Target, a DUF2397 family protein from Halobacillus yeomjeoni: MNGIRKPLLQETLYLCTDQWVYRVIIHYCYKRYKGSDGYVSPEELLEYLQGTEEFENYSLEEVEHDLKALELLGNLVSTNEQHETQESGSKSEVRYKVSEVTVGFQKVIERLESTKLEKHAI

Starting nanobody, numbered sequentially along its chain: QVQLVESGGGLVQAGGSLRLSCGASGTTISDYLMGWYRQASGKQRELVASITRKGRTDYADSVKGRFTISRDNAKNTVYLQMNSLKPEDTAVYYCKATRVIDYDLIAYWGQGTQVTVSS

Predicted structure:
């Protein structure tokens, strides 16, 4: 509810033309949201991106940077699971899920793509 | 049917070397991102090394400079050369093959091979 009442300026930036890797990331996370528990680790996203020709050279550091940027923009929400162990020091395992507002955007985009395909009949 | 079979594991003294092999059947590995993972007793499985279709390699920090991943598409096989082995490298090592088809991530795992490094 509160997300609908807020201005959406930052949350719409991934739709800008120059940040197309953000659109790829959001599209993948949206497919995970539709098909399963919806959470994506940086390692899973890296494996996905490196499986494409366009992002074969992506690094884990770039993935982590992009995921954090999309979280700060309001497109992703994270889990912050901090597990303190004495063996290896603390490592946080952070996973990401599309925010509800971004699910809304992706549903509208998906609907509009379907409508465009149907408009060719006369 | 795609199958991955690891071999070359065993017992080795610290400072020694092993070469793991992962043979694939039911597909050609040339279309796949290939990786080696390991799982020590009581720990989560971790990436050790990966090699992309175009040959980019990535390594876990703990194995950089000691391990080398390579692929031989003609033999449909991926290798992990492990040098300067340490007891901390003791684990079950798994081969993984991954490709993206129509925005889906499709992955296959091998059965694993035990590597034990004695001090």
């Amino acid at each position: 509810m509160n997300g609908i009442r807020k201005p959406l300026l930052q949350e719409t930036l991934y739709l800008c033309t120059d940040q197309w890797v953000y659109r790829v990331i959001i599209h993948y996370c949206y497919k995970r949201y539709k098909g399963s528990d919806g959470y994506v680790s940086p390692e899973e996203l890296l494996e996905y991106l490196q499986g494409t020709e366009e992002f074969e050279n992506y690094s884990l550091e770039e993935v982590e940077h992009d995921l954090k940027a999309l979280e700060l923009l309001g497109n992703l929400v994270s889990t912050n699971e901090q597990h303190e162990t004495q063996e290896s020091g603390s490592k946080s395992e952070v996973r990401y899920k599309v925010s509800e507002v971004t699910v809304g955007f992706q549903k509208v985009i998906e609907r509009l793509e379907s409508t465009k395909l149907e408009k060719h009949a006369i | 049917q795609v199958q991955l079979v690891e071999s070359g594991g065993g017992l080795v003294q610290a400072g020694g070397s092993l070469r793991l092999s992962c043979g694939a059947s039911g597909t050609t590995i040339s279309d796949y991102l290939m990786g080696w993972y390991r799982q020590a007793s009581g720990k989560q499985r971790e990436l050790v090394a990966s090699i992309t279709r175009k040959g980019r390699t990535d390594y876990a920090d703990s194995v950089k400079g000691r391990f080398t991943i390579s692929r031989d598409n003609a033999k449909n096989t991926v290798y992990l050369q492990m040098n300067s082995l340490k007891p901390e490298d003791t684990a079950v090592y798994y081969c993984k093959a991954t490709r993206v088809i129509d925005y889906d991530l499709i992955a296959y795992w091998g059965q694993g091979t035990q590597v034990t490094v004695s001090s």

All structures and binding effects here are model predictions, so experiments might show something different.

## Mutant 1

Problem: What does D58N do to the binder's affinity for the target?

Solution: It raises predicted affinity. This CDR2 residue hydrogen-bonds to target Q50 before and after, while binder Y103 gains contact with target W20. Shedding a negative charge may suit this glutamate-rich surface. The mutant becomes the working design.

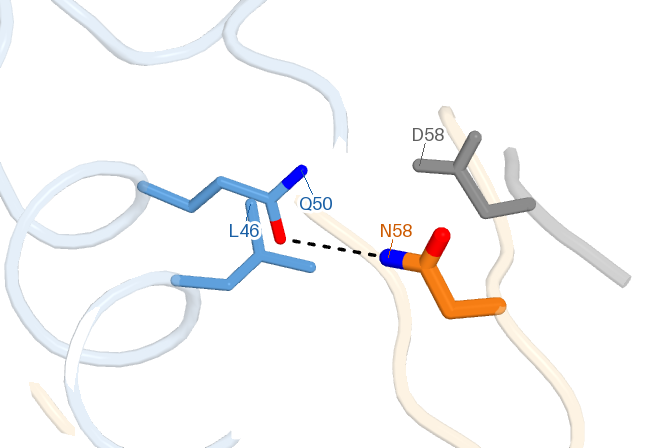
D58N beside target L46 and Q50, with the old side chain gray, the new one orange and target residues blue. Throughout, dashed lines are the polar contacts of just the one model drawn; the discussion ignores those that don't recur across predictions.

## Mutant 2

Problem: Do R53D, T98M and D104Q make the nanobody a weaker binder?

Solution: Yes, far weaker by prediction. In the working design, R53 in CDR2 and D104 in CDR3 form salt bridges with target E56 and K31, respectively, and binder T98 hydrogen-bonds to target E47. The mutant cannot be placed reliably. Disrupting both charge pairs is a plausible cause, though no mutation is tested alone. All are dropped.

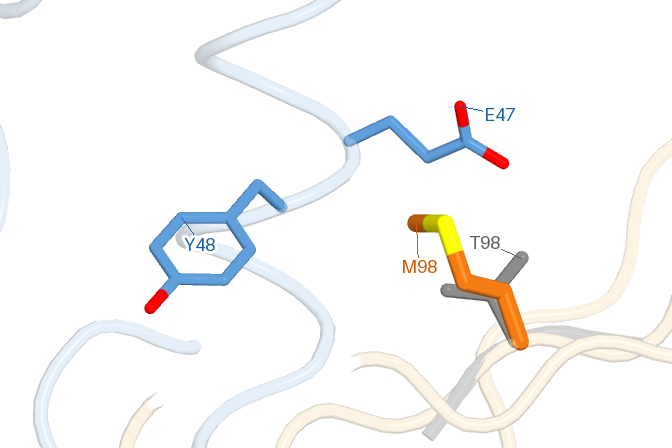
T98M near target E47 and Y48, with the mutant laid onto the working design's pose.

## Mutant 3

Problem: Could T52S give the binder a tighter hold on the target?

Solution: No, the modelled hold is far looser. T52 in CDR2 rests against target Q50 and E56, and serine leaves no dependable binding position. Threonine's extra methyl group may support the packing or the loop's shape, so it stays.

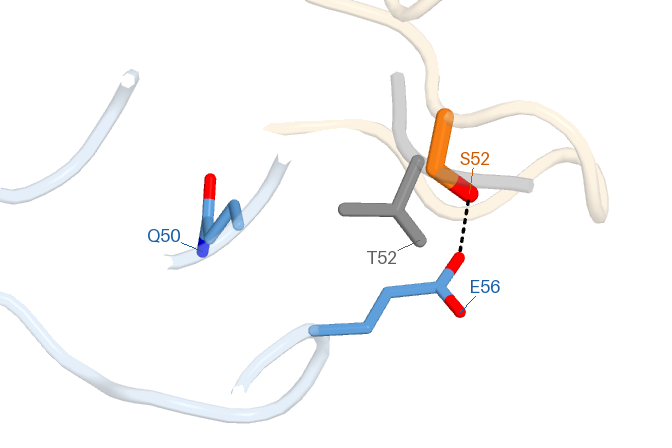
T52S beside target Q50 and E56.

## Mutant 4

Problem: What do R56K and L105P do to affinity?

Solution: They raise it in the model. In CDR2, K56 lies against target N57, giving up arginine's hydrogen bond to that residue's backbone. In CDR3, P105 keeps leucine's contact with target Y48 and adds K31, while binder Y103 leaves target W20. Proline may also stiffen the loop, but the two mutations' effects are not separated. Both are kept.

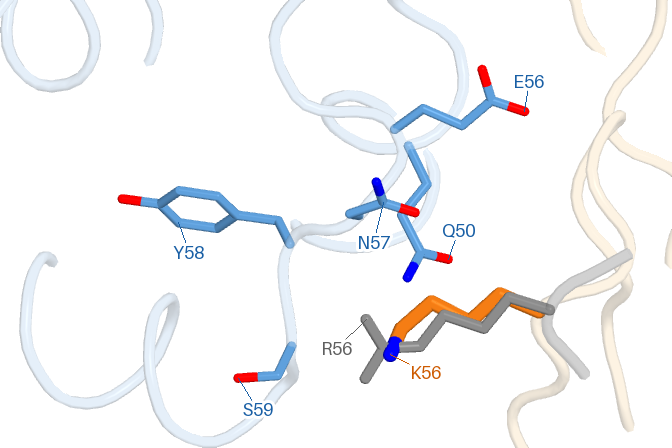
R56K among target Q50, E56, N57 and Y58.

## Mutant 5

Problem: Do T52G, R53Y and Y103E weaken binding?

Solution: Yes, predicted binding is far weaker, with no trustworthy complex. Binder T52 normally contacts target Q50 and E56, and binder R53 pairs with E56's charge. Y103 in CDR3 sits against target V24 and hydrogen-bonds to E54, which a glutamate might instead repel. Any of the three mutations could be responsible, and none is kept.

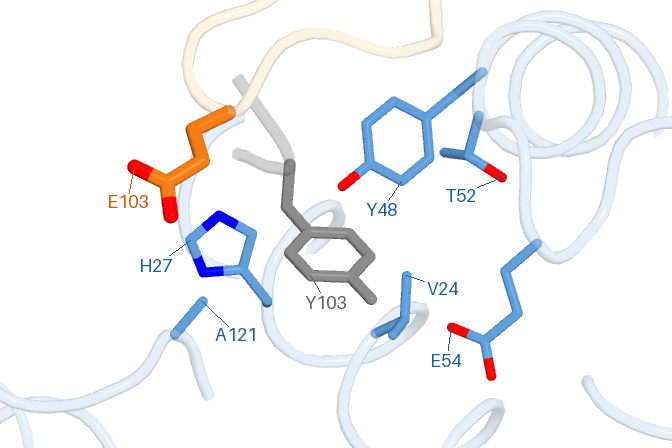
Y103E laid onto the working design's pose, near target V24, H27, Y48 and E54.

## Mutant 6

Problem: Could L33I, S50R and K54S tighten the binder's hold?

Solution: No, a far looser hold is expected, and the mutant's placement is uncertain. Beforehand, L33 in CDR1 meets target E47 and Q50, binder S50 grazes that Q50, and binder K54 lies along target E56. Arginine may crowd the interface, or losing lysine may cost attraction. The working design stands.

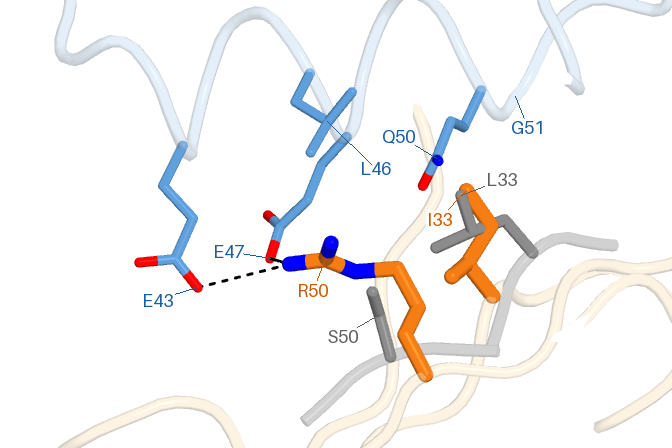
L33I and S50R near target E43, E47 and Q50.

## Mutant 7

Problem: What does K54Y do to affinity for the target?

Solution: It sharply lowers computed affinity, and no convincing arrangement emerges. K54 in CDR2 contacts target E56 and hydrogen-bonds to it through its own backbone. A flexible, positive side chain probably suits this acidic neighbour better than a neutral ring. Lysine stays.

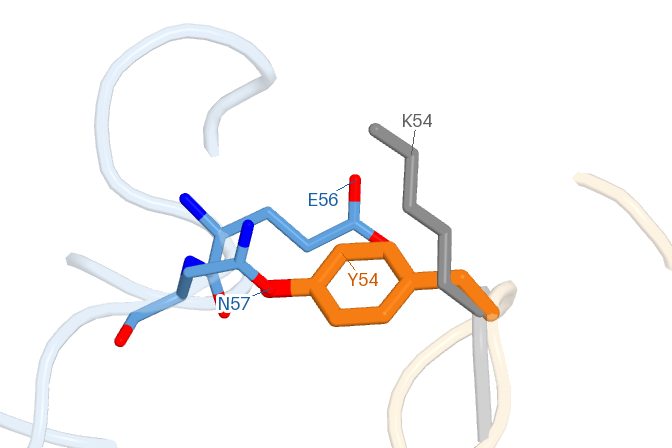
K54Y laid onto the working design's pose, beside target E56 and N57.

## Mutant 8

Problem: Do R53K, K56R and T98L make this a weaker binder?

Solution: No, a stronger one is predicted. The restored R56 hydrogen-bonds to the backbone of target N57 and Y58, and binder L98 presses against target E47, which threonine only brushed. These gains may outweigh two lost salt bridges, from binder position 53 to target E56 and from binder D104 to target K31. All three mutations carry forward, sharing the credit.

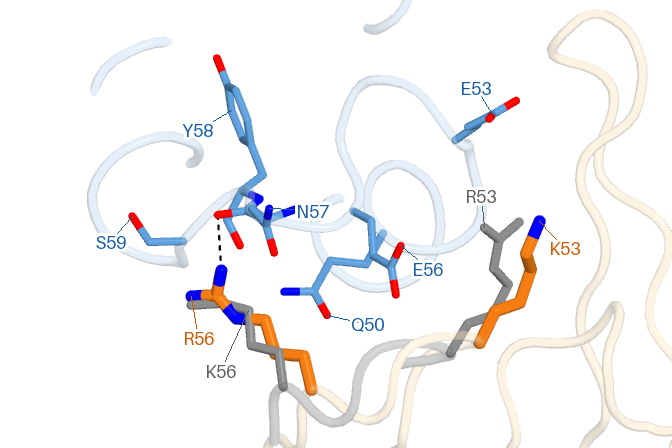
K56R and R53K near target E56, N57 and Y58.

## Mutant 9

Problem: Could R56H give the binder a firmer grip?

Solution: No, the modelled grip stays similar. Histidine only skims target Q50 and E56, losing arginine's hydrogen bonds to the target backbone. The contacts do not explain why this costs so little. The working design keeps R56.

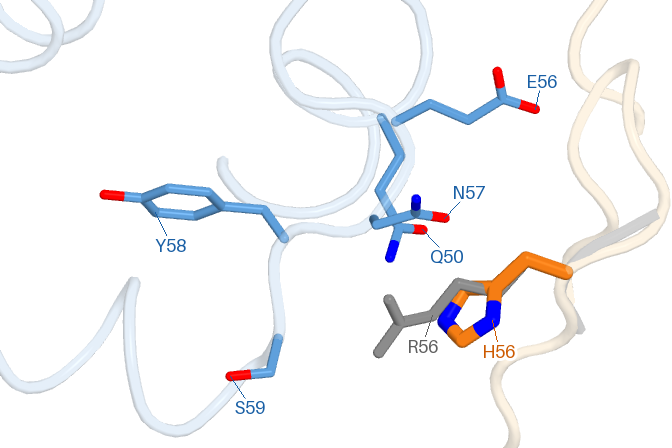
R56H among target Q50, E56, N57 and Y58.

## Mutant 10

Problem: What does L33S do to the binder's affinity?

Solution: It raises predicted affinity. Leucine in CDR1 covers target E47, Q50 and G51, whereas serine hardly reaches G51. Elsewhere, binder L47 meets target E43, binder R56 bonds to the backbone of target E56, and binder D104 regains its salt bridge with target K31. Binder T52 and K54 lose hydrogen bonds to target E56. The smaller side chain may let the interface settle differently, and S33 is kept.

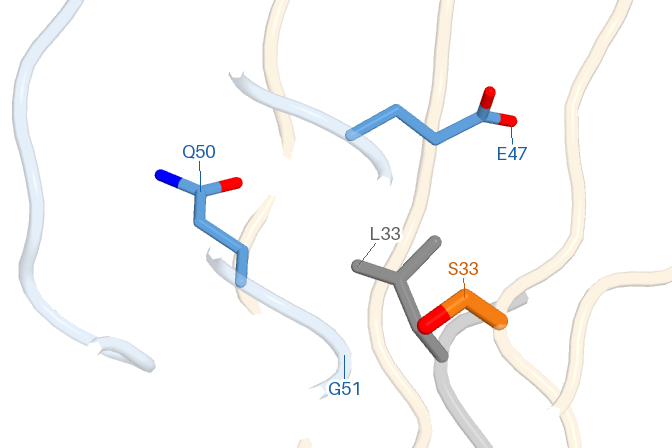
L33S beside target E47, Q50 and G51.

## Mutant 11

Problem: Does Y103W weaken binding to the target?

Solution: No, computed binding is essentially unchanged. Both rings lie against target W20, V24 and T52, and the binder's backbone still bonds to target H27 and Y48. Tryptophan trades a hydrogen bond to target E54 for packing against E54 and F55, apparently an even exchange. Y103 stays.

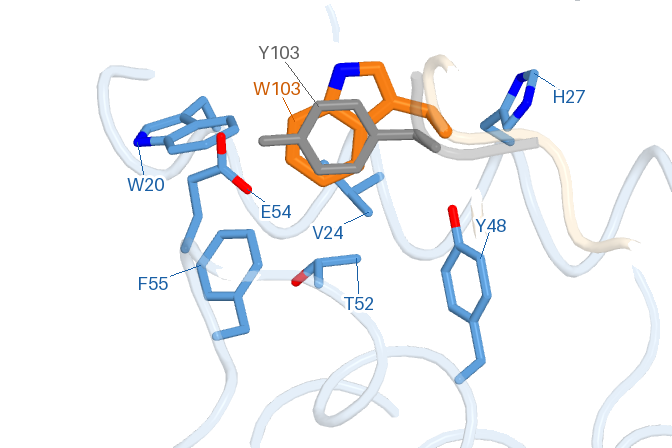
Y103W among target W20, V24, T52, E54 and F55.

## Mutant 12

Problem: Could K54L tighten the hold on the target?

Solution: No, the predicted hold is far looser. In this working design, K54 forms a salt bridge with target E56. Leucine scarcely reaches that residue, and the binder sits differently. As with tyrosine, the missing positive charge is a likely cause. The mutation is dropped.

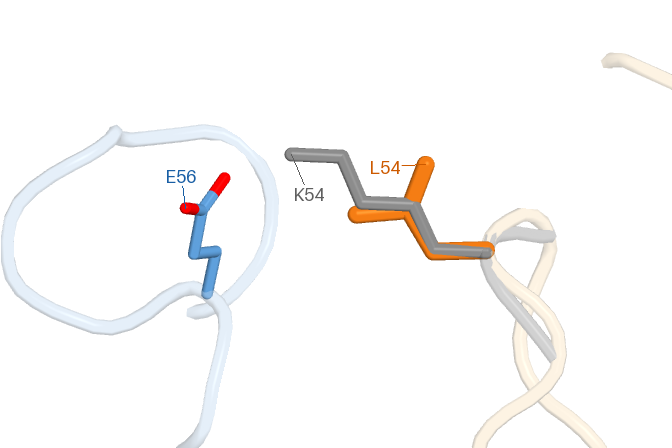
K54L beside target E56, with the earlier binder laid onto the new pose.

## Mutant 13

Problem: What do R56L, L98Y and V100A do to affinity?

Solution: They greatly lower modelled affinity, leaving no reliable placement. Leucine cannot reproduce R56's hydrogen bonds to the target backbone, tyrosine may be too bulky beside target E47, and alanine offers less surface than valine to target Y48, G51 and T52. Their separate costs are unknown, and none is kept.

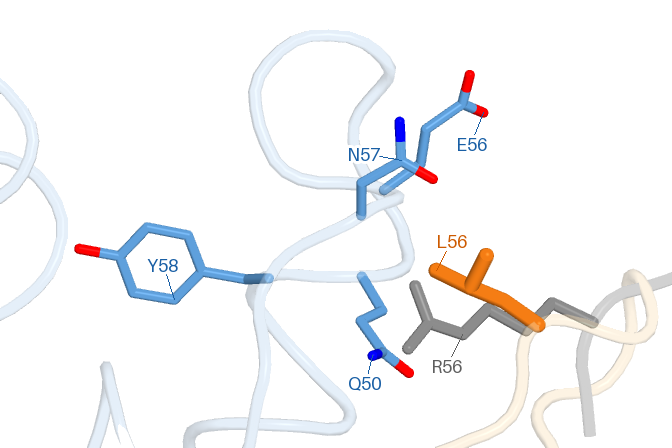
R56L near target Q50, E56, N57 and Y58.

## Mutant 14

Problem: Do S50T, R56Y and V100I make the binder weaker?

Solution: Yes, far weaker in the model. Binder position 50 remains a marginal contact, Y56 lacks arginine's bonds to the target backbone, and I100 meets target Y28, E47 and Y48 instead of Y48, G51 and T52. The binder shifts, gaining some contacts but losing its N58 hydrogen bond to target Q50. The altered shapes may fit the earlier position poorly. All three are discarded.

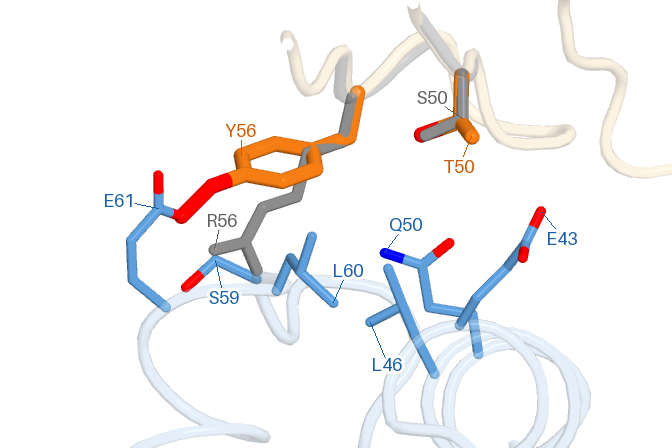
R56Y and S50T near target E43, Q50 and L60, with the earlier binder laid onto the new pose.

## Mutant 15

Problem: Could S33L, L98T and P105L give a tighter hold?

Solution: No, the computed hold is far looser. These reversions restore some contacts, including binder T98's hydrogen bond to target E47. However, L105 reaches only target Y48, where proline also meets Y28 and K31, and binder D104 loses its hydrogen bond to target H27. Reduced CDR3 contact may contribute. The working design is unchanged.

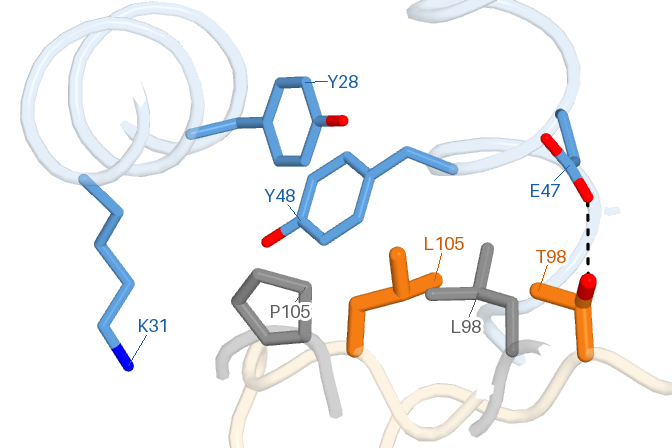
P105L and L98T near target Y28, K31, E47 and Y48.

## What the target wants

The best design comes from mutant 10, carries L33S, R53K, D58N, T98L and L105P, and is predicted to bind far better than the start: QVQLVESGGGLVQAGGSLRLSCGASGTTISDYSMGWYRQASGKQRELVASITKKGRTNYADSVKGRFTISRDNAKNTVYLQMNSLKPEDTAVYYCKALRVIDYDPIAYWGQGTQVTVSS

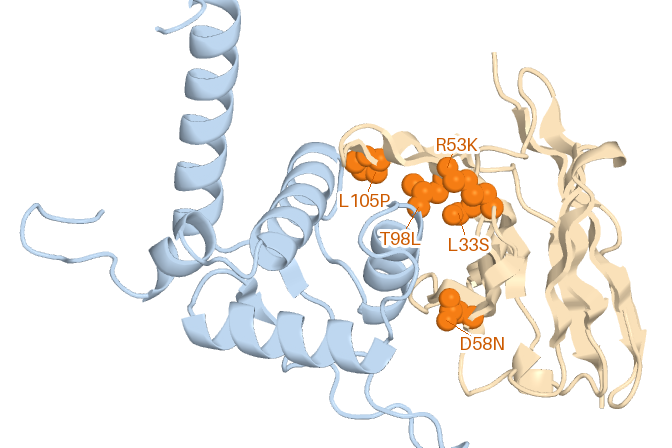
The final complex, with the target pale blue, the binder pale orange and side chains that differ from the start as orange spheres.

The predictions favor complementary charges: binder K54 facing target E56, binder K96 facing target E47, and binder D104 facing target K31. In CDR2 they also favor threonine over serine at 52, neutral N58 beside target Q50, and R56 along the target backbone, although histidine does about as well.

In CDR3, they favor nonpolar packing against the target's helices through L98, V100 and P105, with tyrosine or tryptophan at 103. Framework Y37 and L47 add contact around target E47, and small serine is preferred to leucine at binder position 33.

The clearest things to avoid are serine at binder position 52 and uncharged replacements for K54. Acidic residues at 53 or 103 and bulky ones at 50 are also suspect, but appear only alongside other mutations.